# Design review: a minibinder against an acyl-CoA thioester hydrolase

The target is acyl-CoA thioester hydrolase from an Opitutae bacterium.

Target sequence: MLSASVEVRVRYQETDKMGIVYHANYFTWFETARIELLDLMGCPYSSLEKDGFYLPVLRCRADFLSPAHFDDRLTVRVEIKDLPLVRIEAGYEVLREEEVLVTGETTHAFVSAEGKVVRPPSDFVEKAKRFVGL

Starting binder sequence: GTLRFRFEDLPGATFELRHDDGVASIEIDFEPPPAPRLTRDEVLARARELFPETRIDDPDFAERLVAARADIARAYREGRLR

Modelled complex:
Amino acid sequence: MLSASVEVRVRYQETDKMGIVYHANYFTWFETARIELLDLMGCPYSSLEKDGFYLPVLRCRADFLSPAHFDDRLTVRVEIKDLPLVRIEAGYEVLREEEVLVTGETTHAFVSAEGKVVRPPSDFVEKAKRFVGL
Amino acid sequence: GTLRFRFEDLPGATFELRHDDGVASIEIDFEPPPAPRLTRDEVLARARELFPETRIDDPDFAERLVAARADIARAYREGRLR
Repeated sequence: MLSASVEVRVRYQETDKMGIVYHANYFTWFETARIELLDLMGCPYSSLEKDGFYLPVLRCRADFLSPAHFDDRLTVRVEIKDLPLVRIEAGYEVLREEEVLVTGETTHAFVSAEGKVVRPPSDFVEKAKRFVGL
Repeated sequence: GTLRFRFEDLPGATFELRHDDGVASIEIDFEPPPAPRLTRDEVLARARELFPETRIDDPDFAERLVAARADIARAYREGRLR
């Protein structure tokens, strides 16, 4: 399973005046978890970009089930649902202990420096397979 | 209920707000499908109709979306490069 998690402690600057996390911050936390997963796979964004491959978000979604508050300690989980063919689909959960506060999804495609959609690099596919034990 | 739109000052992203069975959701699509362009005031008015009164004494969902629209687009435009 292509998955990882990160721990986040909610800061004041991430909340409104009532101490409730701004909805936009969940998307930033999704990105943080996605970056960690790529690092663990051996495919950090910096290496991909050095090789001329970019992985932009094409679509994102979040369902807000319960709010997070200042100083909450959260686990942000990410999972890439299938081995990538053309698009990468990632799912997310934000948890406070065992309570799921937010669920999310992002869709990505590999893009060249010229802005064209390209197939995933073979090295990326190989490392993804190794990460899940194939 | 569902509200699908683009902000006039952020035409490159389509937003979809949904509120069903007490669950609020946001979806943002950077592959631009057609959607009406709305002003900030129109977004607030329509979103307040979409989210019940219990969300109005926390009117923050619609207001926070309006406040964060540029930040959301910037973060995901930068993610497009990553």

All structures and binding effects described here are computed predictions, not experimental measurements.

1. The first variant makes A62L, Y76F and L81A in the binder. Y76 grazes target V57, L81 grazes target P56, and binder A62 has no stable contact. The combination is predicted to be harmful, so the starting design remains the current lead. F76 packs against target F27, V57 and C60, and A81 against P56, but binder R82 leaves target Y45. Losing the tyrosine hydroxyl or the leucine's bulk may outweigh the new packing.

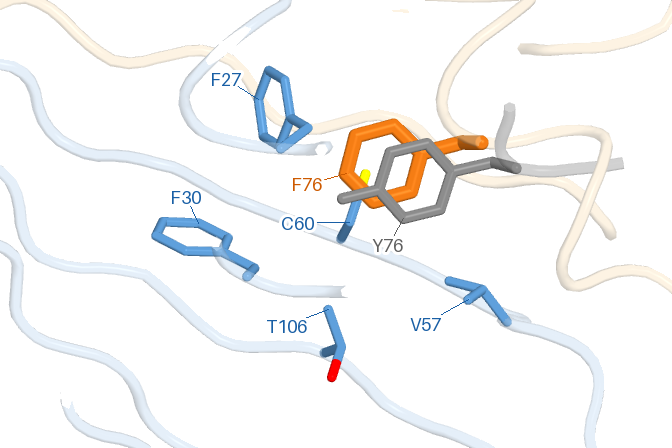
Y76F beside target F27, V57 and C60, with the old side chain gray, the new one orange and target residues blue. Here and below, any dashes link polar atoms that lie close in one sampled model; the text follows the consensus of the predictions, so the two can differ.

2. L65F and Y76R alter the binder's third helix, where L65 has no lasting target contact and Y76 brushes target V57. The pair is predicted to be harmful and is dropped. The binder cannot be placed reliably, possibly because arginine brings charge to a nonpolar patch.

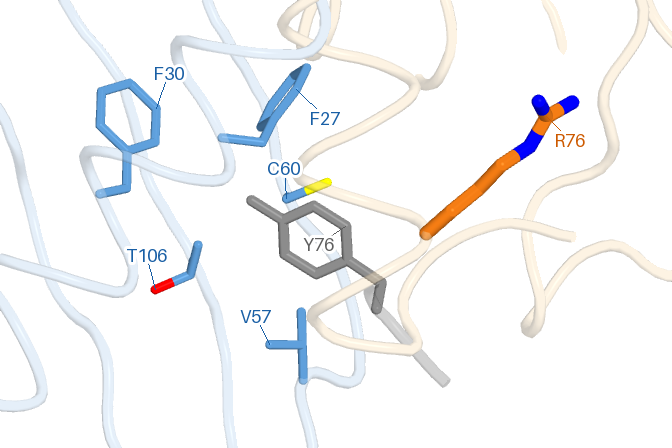
Y76R near target F27, V57 and C60, with the variant superimposed on the earlier design's pose.

3. D29E, R64L and R80F come together. Binder D29 skims target L58 and R59, R64 forms a salt bridge with target D16 and lies against Y22, and R80 has no regular partner. This variant is predicted to be harmful. Its binding geometry is uncertain, though leucine's inability to keep the salt bridge is a plausible cause.

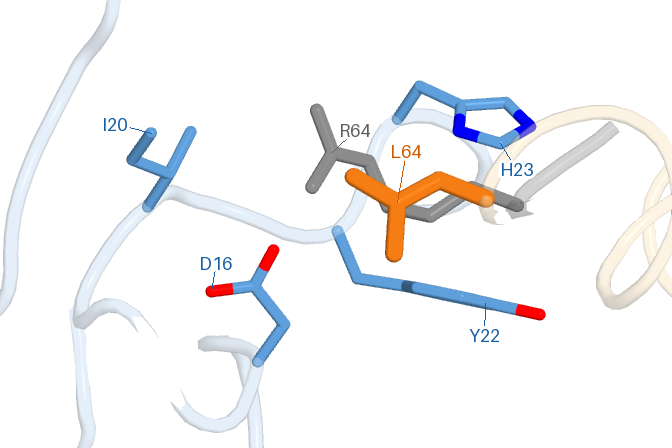
R64L beside target D16, I20, Y22 and H23.

4. V23I, E27Y and D29H lie in or near the binder's third strand. V23 touches target L65, E27 pairs with target R59 and R61, and D29 grazes target L58 and R59. The mutations are predicted to be harmful. No dependable complex emerges, perhaps because two acids disappear from beside the target's arginines.

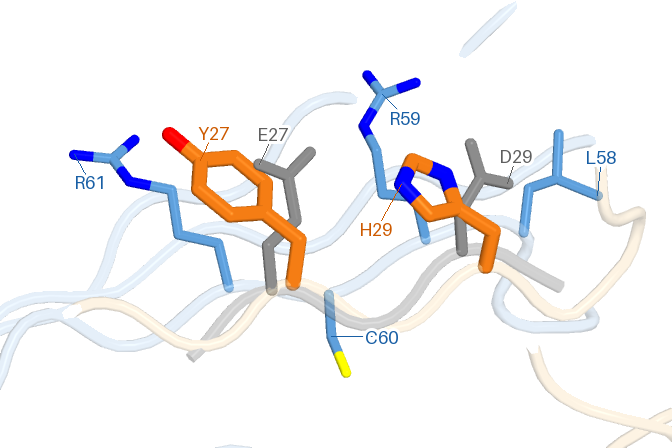
E27Y and D29H opposite target L58, R59, C60 and R61.

5. I28W and E31W introduce two tryptophans. Binder I28 packs against target C60 and shares a backbone hydrogen bond with it, while binder E31 touches target L58 and pairs with R87. Together they are predicted to be harmful. The binder's placement is unresolved, and tryptophan may be too large for the space beside C60.

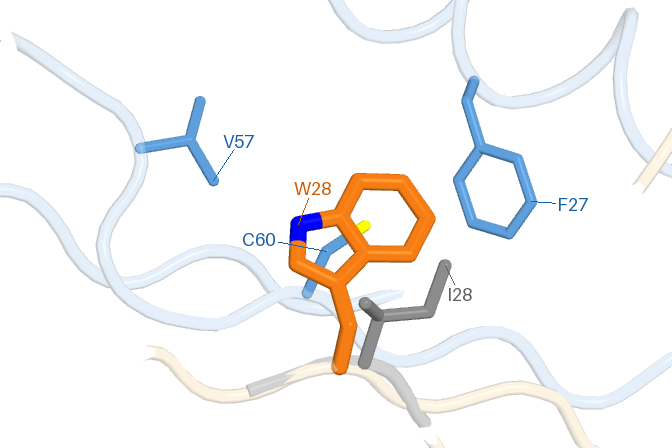
I28W beside target F27, V57 and C60.

6. A24P, D60E and I72V replace binder residues that, respectively, bond to the backbone of target F64, sit near the like-charged target D16, and touch target A24. The set is predicted to be helpful and gives the new current lead. P24 keeps the hydrogen bond and adds packing against F64, E60 grazes target M18, and V72 reaches both target A24 and F27. Binder D20 gains a salt bridge with target R61, although binder R18 nears the like-charged target R59. A stiffer loop, less repulsion from D16 and better packing could each contribute.

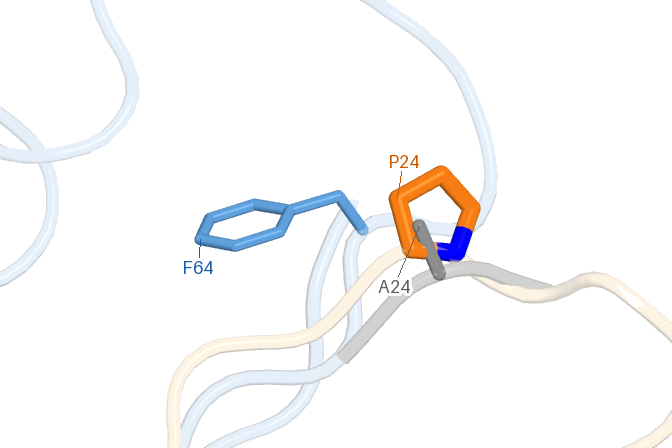
A24P beside target F64.

7. R37V, R55Q and R77L remove three binder arginines, none in sustained contact with the target. This change is predicted to be helpful, and all three carry forward. The new residues also stay off the interface, while binder R64 gains packing against target M18. The contacts explain little, but a lower positive charge may suit the target's arginine-bearing strand.

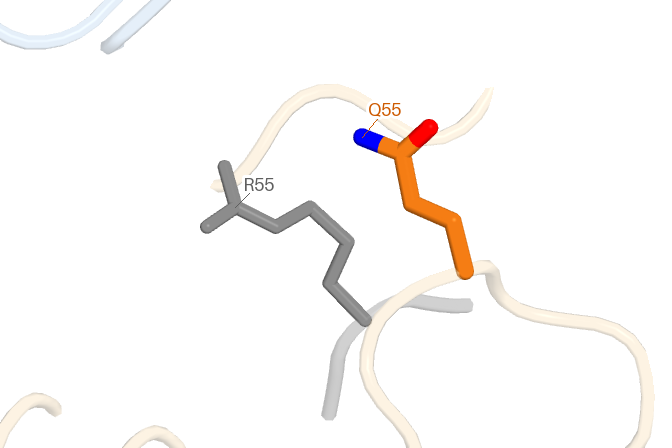
R55Q, with no target residue close enough to draw.

8. E27S, D29N and E31S neutralize three binder acids. In the current lead, E27 forms salt bridges with target R59 and R61, D29 with R59, and E31 with R87. The result is predicted to be very harmful. The replacements only graze the target strand, and binder I26 loses target F27. Lost charge pairing is the likely cause, though no single bridge can be blamed.

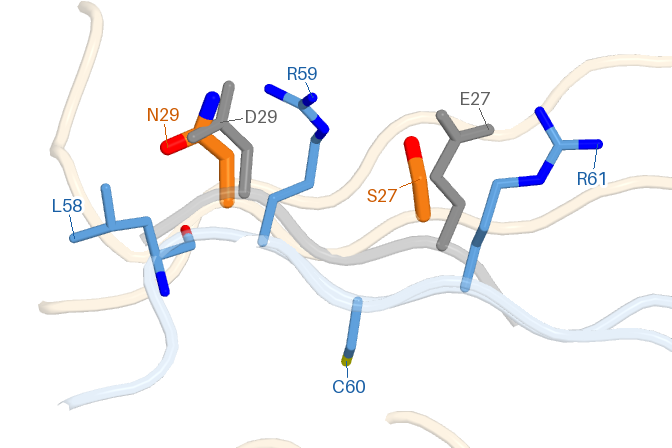
E27S and D29N opposite target L58, R59, C60 and R61.

9. V37R, E60D and V72I restore three starting residues. Binder V37 is off the interface, E60 brushes target K17, and V72 rests on target A24 and F27. Reverting them is predicted to be harmful. D60 gains a salt bridge with K17 and I72 keeps both partners, but binder I26 loses target F27 and binder R64 loses target M18. Those losses, or the restored positive charge, may outweigh the new bridge.

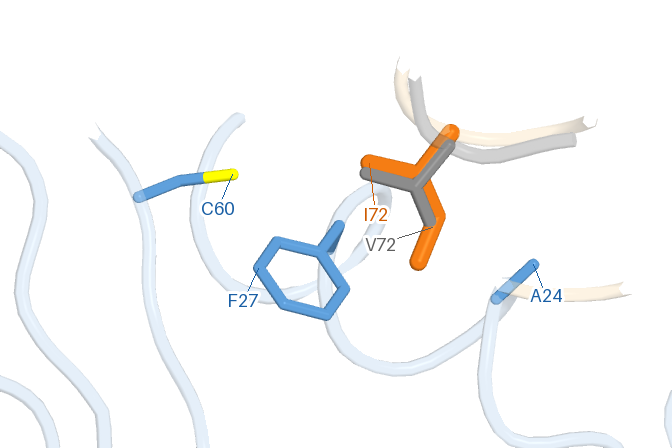
V72I beside target A24, F27 and C60.

10. I26E, F30D and Y76R put charges at three packing positions. Binder I26 contacts target F27 and F64, binder F30 contacts target V57 and L58, and Y76 now covers target F27, V57 and C60. The variant is predicted to be severely harmful. It has no reliable bound arrangement, probably because burying charges against these nonpolar residues is costly.

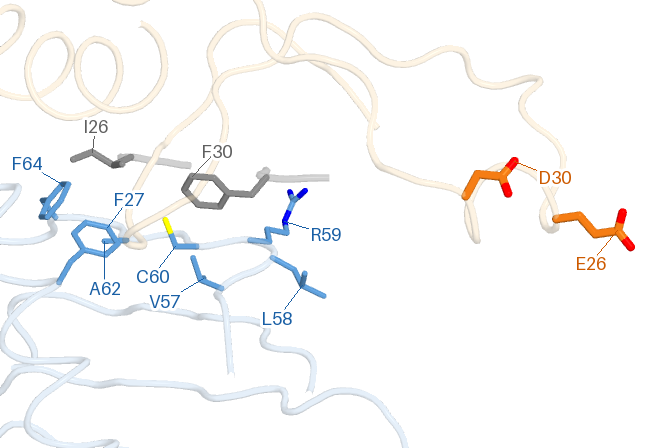
I26E and F30D near target F27, V57, L58 and F64, with the variant superimposed on the earlier design's pose.

11. E31Q is paired with A62L. Binder E31 touches target L58 and forms a salt bridge with R87, while binder A62 has no persistent contact. The pair is predicted to be helpful and joins the current lead. Q31 keeps L58 without the bridge, and L62 stays off the target. Binder D58 and R82 gain packing against target M18 and Y45, respectively. The R87 bridge appears dispensable, but either mutation could supply the benefit.

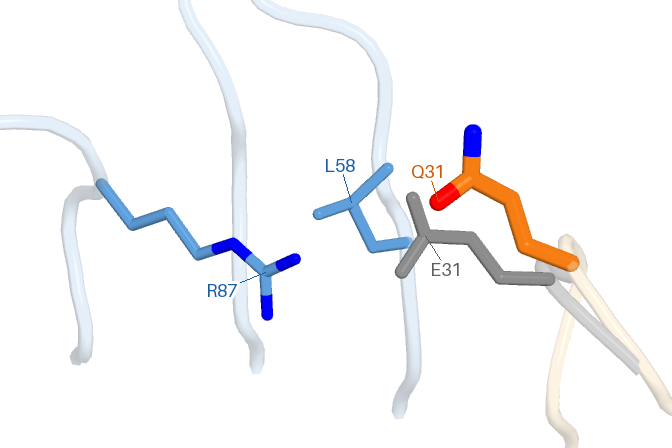
E31Q beside target L58 and R87.

12. R40F, D58T and Y76R follow. Binder R40 has no stable target partner, D58 touches target M18, and Y76 lies against target V57 and C60. These mutations are predicted to be strongly harmful. The binder shifts, none of the new residues holds a contact, and binder R64 loses its bridge to target D16. Arginine again seems poorly suited to position 76, although it is never tested alone.

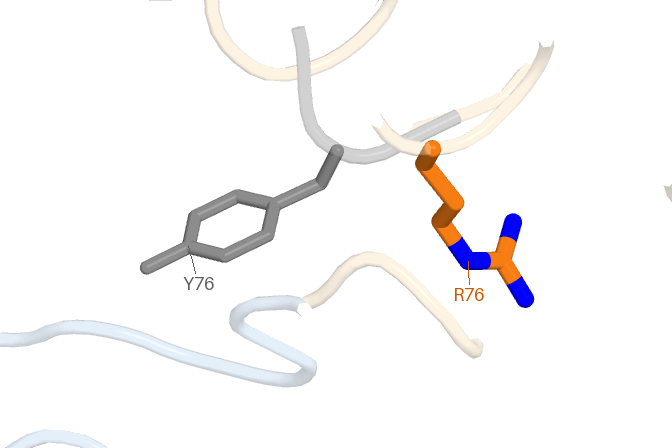
Y76R, with the old binder superimposed on the new pose and no target residue close enough to draw.

13. F61R and L65F change neighbors on the binder's third helix. F61 packs against target I20 and H23, and L65 against target H23 and F64. The exchange is predicted to be harmful. R61 pairs with target D16 and touches M18 and I20 but not H23, F65 keeps both partners, and binder R64 loses M18. The new salt bridge may not make up for lost aromatic packing.

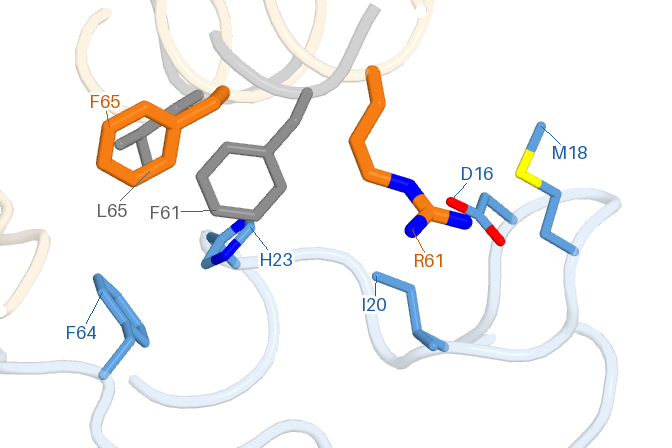
F61R and L65F among target D16, M18, I20, H23 and F64.

14. E60Q, R64K and A68I sit on the same helix. Binder E60 has no consistent contact, R64 engages target D16 and M18, and A68 fits against target Y22, H23 and A24, with a backbone hydrogen bond to Y22. The trio is predicted to be very harmful. Q60 and K64 hold no contacts, I68 loses A24 and the hydrogen bond, and binder F61 and L65 both leave H23. Lysine may lack arginine's reach, and isoleucine may push the helix outward.

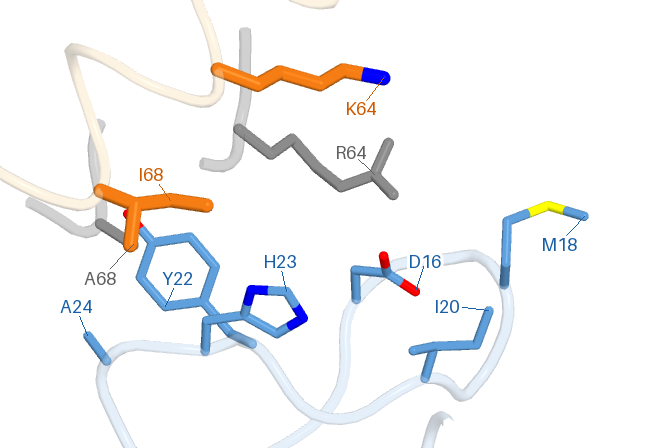
A68I and R64K near target D16, M18, Y22, H23 and A24.

15. P24L, V72D and Y76F are combined. Binder P24 bonds to the backbone of target F64, V72 touches target A24 and F27, and Y76 touches target V57 and C60. This combination is predicted to be highly harmful. D72 keeps its neighbors and F76 adds F27, but the backbone bonds from binder positions 24 and 26 to target F64 and A62 disappear. Losing proline may loosen the strand, while aspartate places charge on a nonpolar surface.

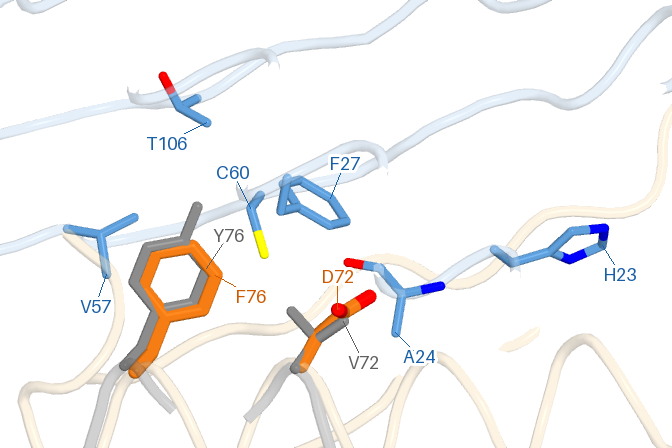
Y76F and V72D near target A24, F27, V57 and C60.

16. S25N, I26Y and E27Y change consecutive residues of the binder's third strand. S25 touches target D63, I26 packs against target F27 and F64, and E27 pairs with target R61. The variant is predicted to be very harmful, so the current lead stands. N25 keeps D63, and Y26 keeps F64 and its backbone bond but loses F27. Y27 lies against target R59 and R61 without a salt bridge. Poorer fit and lost charge pairing probably both matter.

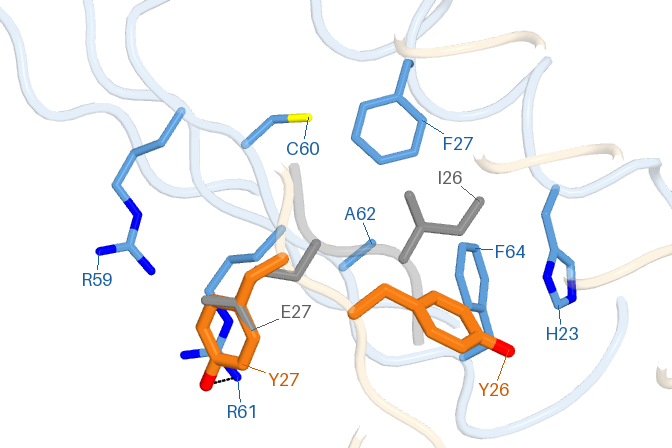
I26Y and E27Y near target F27, R59, R61, A62 and F64.

The best design overall is variant 11, which is predicted to be far better than the start. It carries A24P, E31Q, R37V, R55Q, D60E, A62L, I72V and R77L.

Final binder sequence: GTLRFRFEDLPGATFELRHDDGVPSIEIDFQPPPAPVLTRDEVLARARELFPETQIDDPEFLERLVAARADVARAYLEGRLR

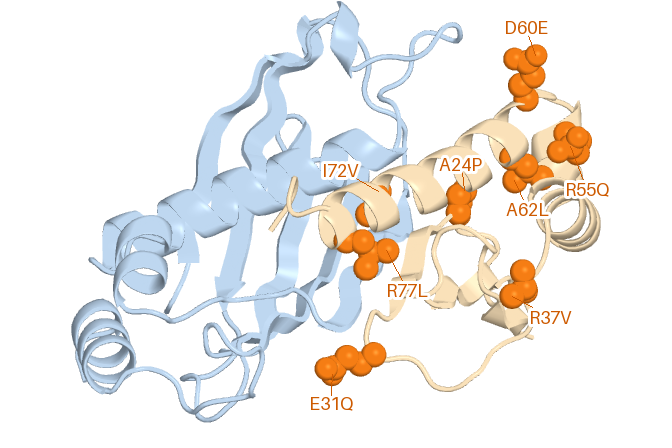
The final complex, with the target pale blue, the binder pale orange and side chains that differ from the start as orange spheres.

The predictions favor a binder that pairs with the target's strand, through backbone hydrogen bonds from positions 24, 26, 28 and 30 to target F64, A62, C60 and L58. Along this stretch they favor proline at 24, isoleucine-sized nonpolar residues at 26 and 28, phenylalanine at 30, and acids at 27 and perhaps 29, facing target R61 and R59. Position 31 can be neutral.

The binder's third helix supplies most of the remaining interface. The favored pattern has F61 and L65 against target H23, R64 paired with target D16, a small A68 beside target Y22, V72 on target A24 and F27, and Y76 over target V57 and C60. Fewer arginines away from the interface also appear beneficial.

Because the mutations come in groups, these individual preferences are inferences. The predictions argue against charges at binder positions 26, 30, 61, 72 and 76, extra bulk at 26, 28 and 68, and giving up the salt bridges made by E27 and R64.